# Mutating a minibinder against a Paracholeplasma molybdopterin oxidoreductase

Target sequence (molybdopterin oxidoreductase, possibly a single domain): MTKTMTCIRCPIGCQLMIHDNEITGNRCKRGYEYARQELSCPKRLVTTTTKTTSKLTPRLPVKTDDMIEKKYVFEVIDASRKIIVSPPINVGDVLIENLFGTGVNLISTKKIER

Starting binder (77 residues): GLEDIDAILLEVTDSNGQTSIHVVEPEYEDGELRFELPLEGPDGEDFEIYSENIKDIYIEEHNGETYLIIIVRLKEN

This is the structural model for those sequences.
Amino acid sequence: MTKTMTCIRCPIGCQLMIHDNEITGNRCKRGYEYARQELSCPKRLVTTTTKTTSKLTPRLPVKTDDMIEKKYVFEVIDASRKIIVSPPINVGDVLIENLFGTGVNLISTKKIER
Amino acid sequence: GLEDIDAILLEVTDSNGQTSIHVVEPEYEDGELRFELPLEGPDGEDFEIYSENIKDIYIEEHNGETYLIIIVRLKEN
Repeated sequence: MTKTMTCIRCPIGCQLMIHDNEITGNRCKRGYEYARQELSCPKRLVTTTTKTTSKLTPRLPVKTDDMIEKKYVFEVIDASRKIIVSPPINVGDVLIENLFGTGVNLISTKKIER
Repeated sequence: GLEDIDAILLEVTDSNGQTSIHVVEPEYEDGELRFELPLEGPDGEDFEIYSENIKDIYIEEHNGETYLIIIVRLKEN
């Protein structure tokens, strides 16, 4: 699979191509390192659910408030399954702060009044 | 077996090439595994995944739980 991107690590702005995990088009080491970092450190937005004490809404939809490294995805899910939250909950309420030291939070995506 | 699945994980790559993770709870009804897709279609309707969108389905175990992993790639525009 071929992807293209513009290197942002230097003012030249080289057009980079990634083909079958090979990086080309870089004019400097910084462009190579930029592309390699993007390939080797994938990040994901994670959406899951957590339990609530609400009879009306027994499971609350939640998400990470920013992209988190893919290596933490299952740890995010595990953390979300271990907590139980109680109304009232507002959209954007932080349910778990600073997941695994990343600065990414787990937040509610739904308002639950009771 | 499918009756032993603790969670369903969808790794969805959208039409812009962005990839997200969606984890949903399996529901068993009459021996069938069902789940709600958390993605909304263009008009806010429930989103359907067609067989051509599914690139892989497999089982993994993580943290003592069994996941049904579904790799989805939505059609590029």

The site combined a target strand, L45 to T49, with a helical face bearing K70, V73, F74, E75, I77, D78 and R81, flanked by R44 and R59. The binder's second strand paired with that strand, while neighbouring strands covered the helix. All structures and binding effects were computed, not measured. Each round was compared with the parent sequence, the best design up to that point.

## 1. D6→M + V23→L + E25→D

With D6→M + V23→L + E25→D in place, the target was predicted to be engaged worse than by the parent sequence. Binder E25, in a loop, had formed salt bridges with target R59 and R81, which the shorter aspartate lost. Binder L23 kept valine's contacts and M6 remained peripheral. The binder also shifted, so no single cause stood out.

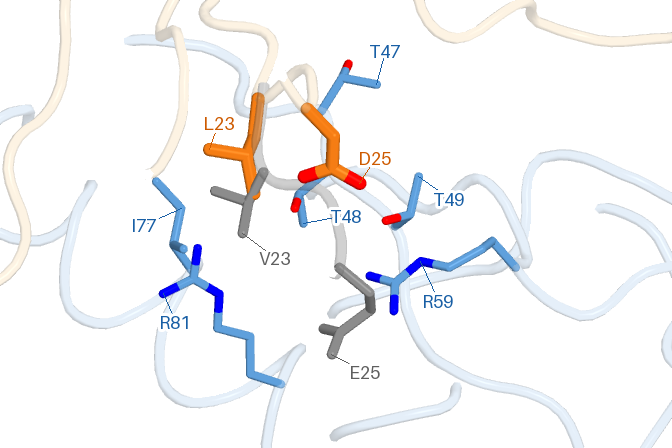
V23→L and E25→D near target T47, T48, R59, I77 and R81, with old side chains gray, new ones orange and target residues blue. Dashes in these pictures mark polar contacts in a single prediction; the description keeps to bonds found in a majority of the models.

## 2. E60→I + I69→H + R73→F

Put simply, E60→I + I69→H + R73→F weakened predicted binding. On the binder's fifth strand, I60 packed against target F74, which glutamate had only grazed, while H69 lost isoleucine's marginal contact with that ring. Binder position 73 made no lasting contact either way. Binder E11 also lost its salt bridge to target K70.

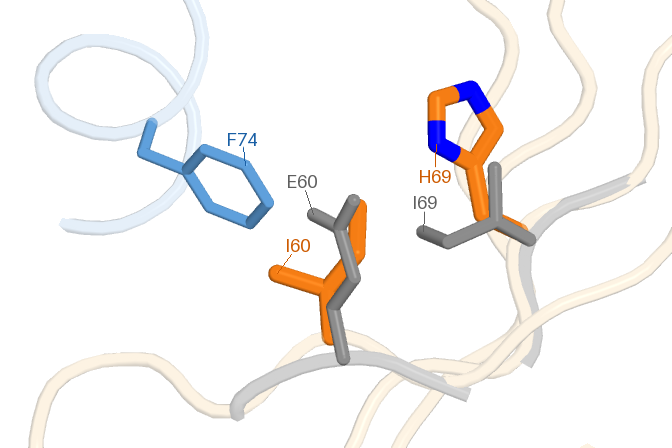
E60→I and I69→H beside target F74, with the old binder laid onto the new pose.

## 3. E25→I + E60→Q

The round tested E25→I + E60→Q, and the result was a looser predicted binder than the parent sequence. Uncharged I25 only brushed the target arginines that glutamate had paired with, while binder Q60 gained packing on target F74. Either substitution could have carried the cost.

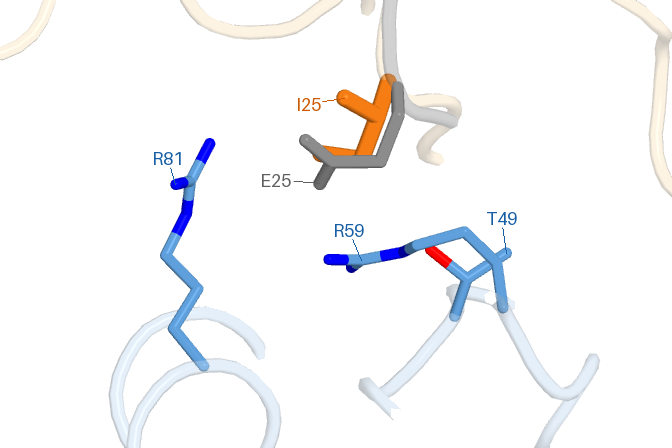
E25→I near target T49, R59 and R81, with the old binder laid onto the new pose.

## 4. A7→L + P38→F + E76→P

The A7→L + P38→F + E76→P variant looked like a better binder in the prediction, and became the parent sequence. On the binder's first strand, alanine had scarcely reached target R81, whereas leucine packed against it, plausibly using the arginine's aliphatic stem. Neither loop mutation made steady target contact, although effects on the binder's own conformation could not be excluded.

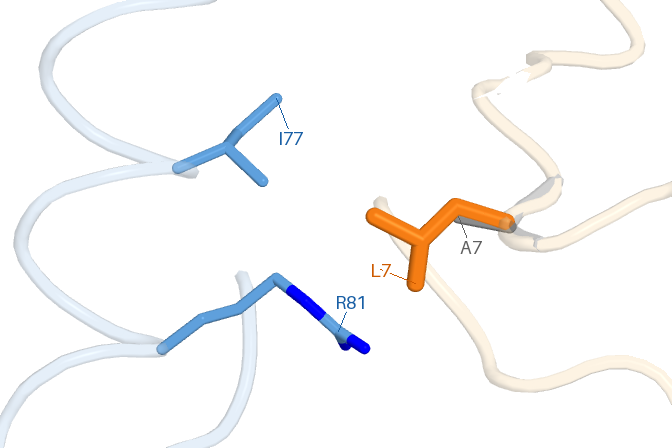
A7→L near target I77 and R81, with the old binder laid onto the new pose.

## 5. I21→W + I69→Y

With I21→W + I69→Y in place, predicted engagement was far worse than for the parent sequence, and the binder could not be placed reliably. Binder I21 had packed against target R44, V46 and V73 while its backbone hydrogen-bonded to L45 and T47. Tryptophan was probably too bulky there, though the tyrosine may have contributed.

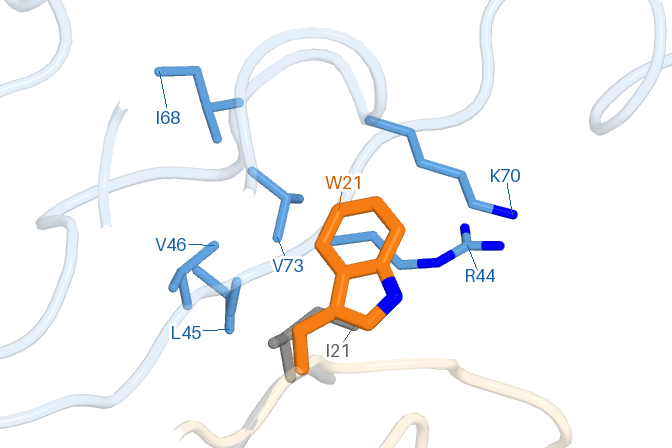
I21→W among target R44, L45, V46, K70 and V73, with the variant laid onto the earlier design's pose.

## 6. G17→A + E60→N

Put simply, G17→A + E60→N made the binder stick less tightly in the model. Binder A17 gained a contact with target R9, and N60, like glutamate, hardly met target F74. Binder N63 lost its hydrogen bond to the F74 backbone while binder H62 gained one to target D78. These exchanges did not clearly explain the decline.

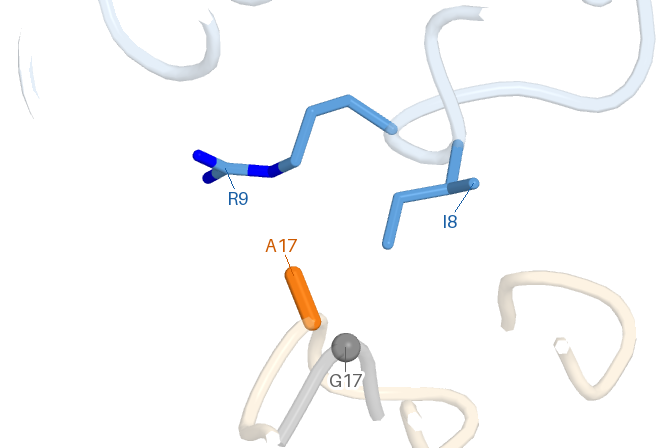
G17→A beside target I8 and R9.

## 7. L7→F + L9→F + V23→I

The combination under evaluation was L7→F + L9→F + V23→I, and it gave a looser predicted binder. The phenylalanines reached further than the leucines, adding target I77 at position 7 and target V73 at position 9, while I23 traded packing on target T48 for a backbone hydrogen bond. However, binder I21 lost target V46 and binder E25 lost its bridge to R81, suggesting that the added bulk displaced neighbours.

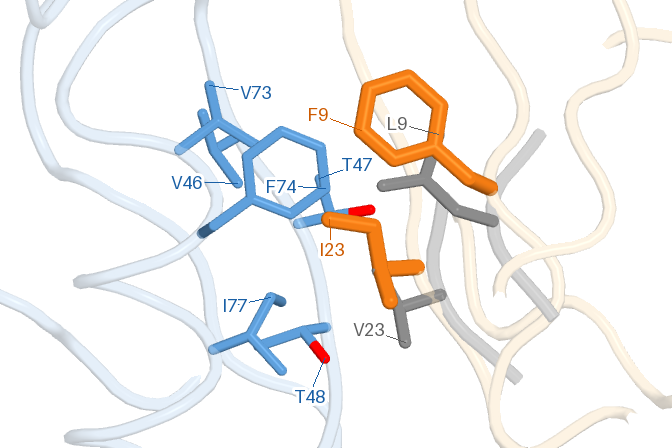
V23→I and L9→F against target V46, T47, T48, V73, F74 and I77.

## 8. L9→V + I21→K + E65→M

The L9→V + I21→K + E65→M variant looked like a far worse binder in the prediction, which yielded no trustworthy complex. The mutations shortened a side chain that had covered target F74, removed a salt-bridge partner of target R81, and introduced a positive charge beside target R44 and two valines. That lysine was a likely, but unisolated, cause.

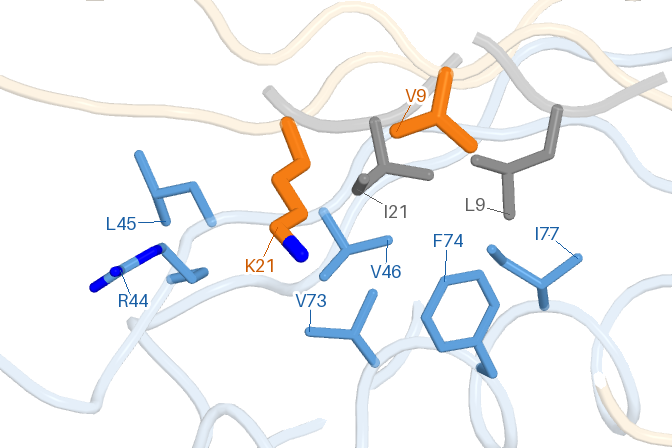
I21→K and L9→V near target R44, V46, V73, F74 and I77.

## 9. I21→M + V23→S + E60→M

With I21→M + V23→S + E60→M in place, modelled engagement was worse than for the parent sequence. Binder M21 and S23 retained their predecessors' contacts, and M60 added packing on target F74, although binder N63 exchanged its bond to the F74 backbone for one to D78. Flexible methionine and polar serine may have suited the nonpolar surface less well than the branched residues they replaced.

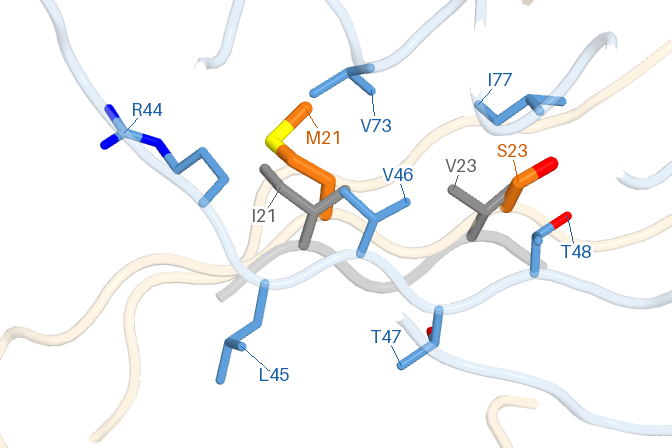
I21→M and V23→S along target R44 to T48, V73 and I77.

## 10. E25→N + R73→Q

Put simply, E25→N + R73→Q left predicted binding about as before, and the parent sequence was kept. Binder N25 lost both salt bridges but still packed on target R59, while Q73 stayed off the interface. Binder H22 and V23 gained hydrogen bonds to target T47 and T48, respectively. The charge at position 25 therefore appeared dispensable, at least here.

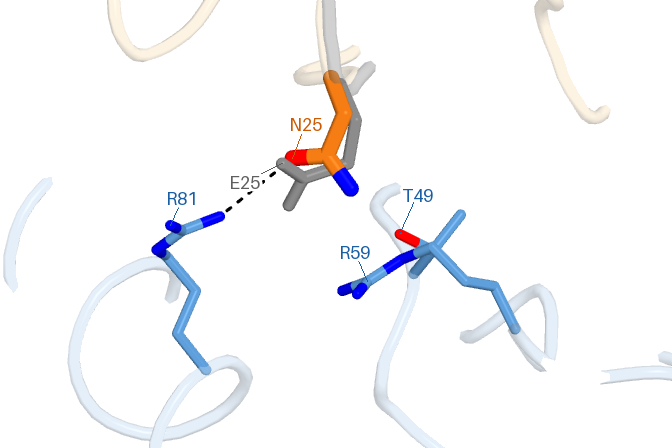
E25→N near target T49, R59 and R81, with the old binder laid onto the new pose.

## 11. E11→I + E65→R

Here E11→I + E65→R was evaluated, and the binder was predicted to be looser than the parent sequence. Isoleucine on the first strand abolished the salt bridges to target R44 and K70. On the sixth strand, arginine paired with target D78 but brought like charge close to R81, glutamate's former partner. Both changes plausibly worsened the match to these basic residues.

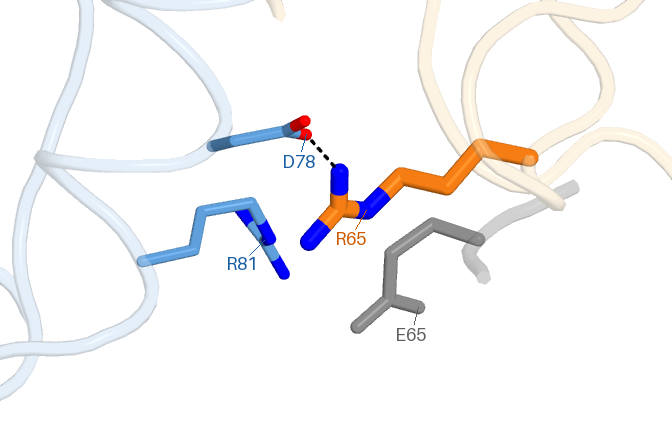
E65→R beside target D78 and R81.

## 12. I21→L + E65→Q + I69→L

The I21→L + E65→Q + I69→L variant looked far worse than the parent sequence in the model. Binder L21 kept the strand pairing and target V73 but lost packing on R44 and V46, suggesting that shape mattered as well as hydrophobicity. Binder Q65 formed no salt bridge, and L69 lost touch with target F74. The binder shifted, also costing L7 and E25 their hold on target R81.

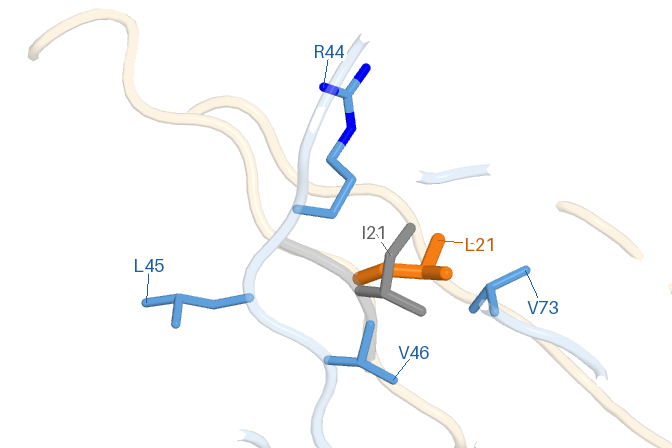
I21→L among target R44, L45, V46 and V73.

## 13. L7→A + I21→G + R73→A

With L7→A + I21→G + R73→A in place, the target was predicted to be engaged far worse, with no dependable binding arrangement. Alanine removed the leucine that had packed on target R81, and binder position 73 had offered no steady contact to lose. Glycine removed the side chain lying against target V46 and V73, and probably loosened the pairing strand.

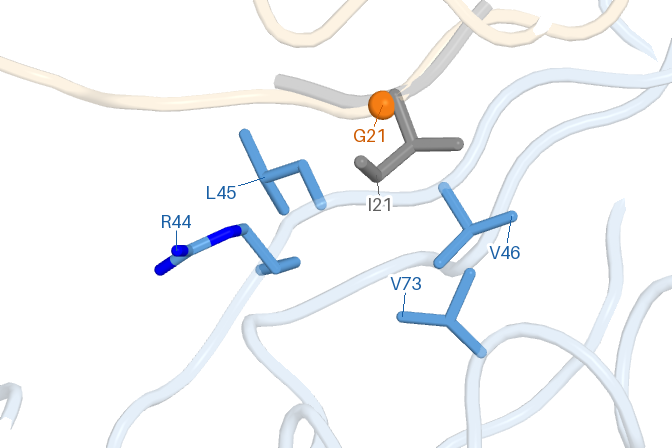
I21→G near target R44, L45, V46 and V73.

## 14. V23→A + H62→R

Put simply, V23→A + H62→R made the binder stick far less tightly in the prediction. Binder A23 preserved valine's contacts with target T47, T48 and I77. Binder R62 packed on target F74, as histidine had, and added salt bridges to E75 and D78. Yet binder N63 lost its bond to the F74 backbone and binder Y67 lost target I77, suggesting a disturbed fit over the helix.

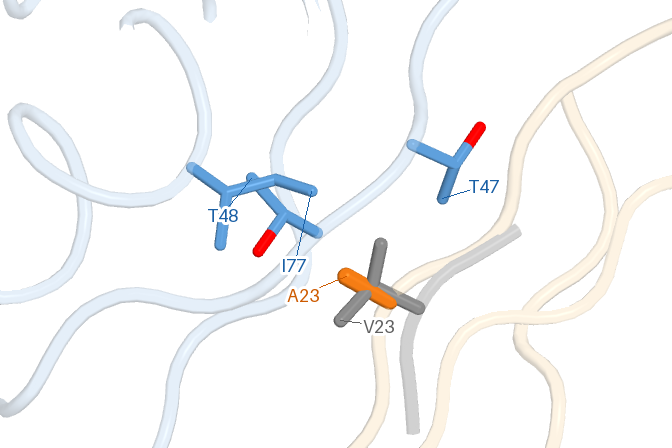
V23→A beside target T47, T48 and I77.

## 15. V23→A + G44→V

The pair under evaluation was V23→A + G44→V, and it gave a tighter predicted binder, which became the parent sequence. Binder A23 kept its contacts with target T47 and I77, and replaced packing on T48 with a backbone hydrogen bond. In a binder loop, V44 packed on target K63, where glycine had made no steady contact. Binder F38, carried from round 4, now met target T49 and P61. The smaller alanine may have allowed closer seating, but its contribution could not be separated from valine's.

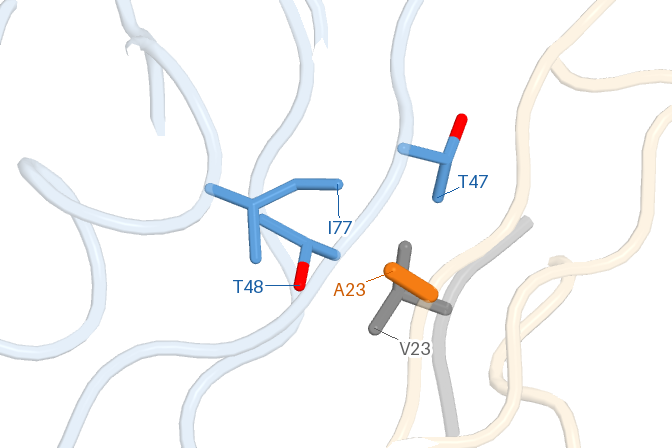
V23→A against target T47, T48 and I77.

## 16. H62→R + N63→E

The H62→R + N63→E variant looked like a far worse binder in the prediction. Binder R62 again bridged to target E75 and D78, and binder Y67 again lost target I77. In the adjoining loop, E63 gave up asparagine's hydrogen bonds to target F74 and E75 and placed negative charge near D78. Arginine was common to this round and round 14, implicating it despite its salt bridges.

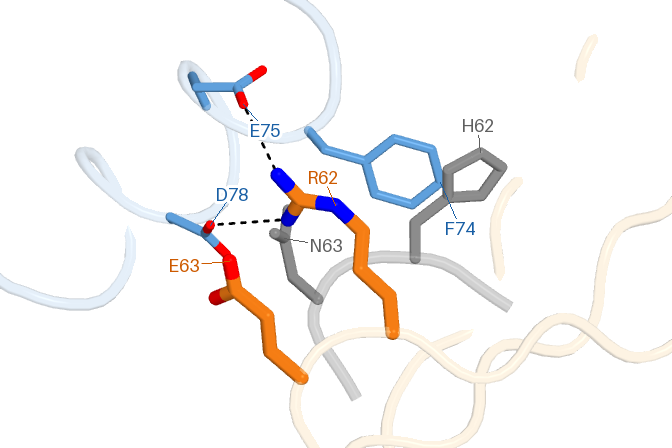
H62→R and N63→E beside target F74, E75 and D78.

## What the target favored

The best design came from round 15 and carried A7→L + V23→A + P38→F + G44→V + E76→P. It was predicted to bind far better than the starting design, with a confidently modelled interface.

Final binder: GLEDIDLILLEVTDSNGQTSIHAVEPEYEDGELRFELFLEGPDVEDFEIYSENIKDIYIEEHNGETYLIIIVRLKPN

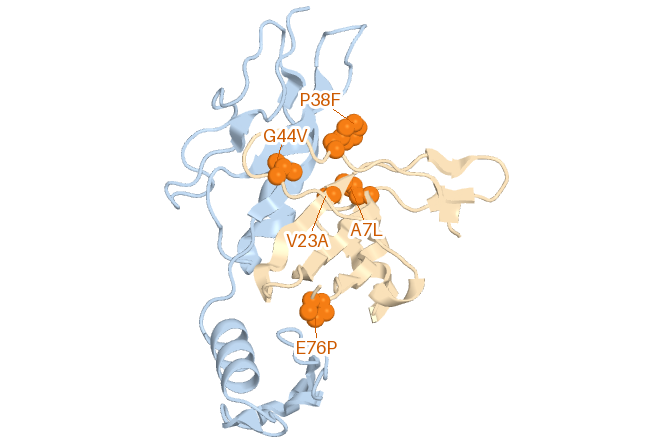
The final complex, with the target pale blue, the binder pale orange and side chains differing from the start as orange spheres.

The predictions favored a binder strand paired with target L45 to T48, with isoleucine at position 21 against target R44, V46 and V73. Every replacement of that isoleucine accompanied a decline, though none was tested alone. Position 23 accommodated alanine, whereas variants with leucine, isoleucine or serine fared worse.

Over the target helix, the favored binder residues were L9, H62, Y67 and I69 around F74, L7 on R81, and a neutral, hydrogen-bonding N63. Acidic E11 and E65 complemented target R44 and R81, while position 25 tolerated asparagine. Nonpolar loop residues F38 and V44 extended the interface to target T49, P61 and K63.

The predictions argued against arginine at binder positions 62 and 65, an acid at 63, and aromatic bulk at 7 and 9, although each was tested only in combination. Every variant replacing binder E60 also fared worse, for reasons the contacts did not reveal. Added contacts seldom improved predicted binding when the existing fit along the strand and helix was disturbed.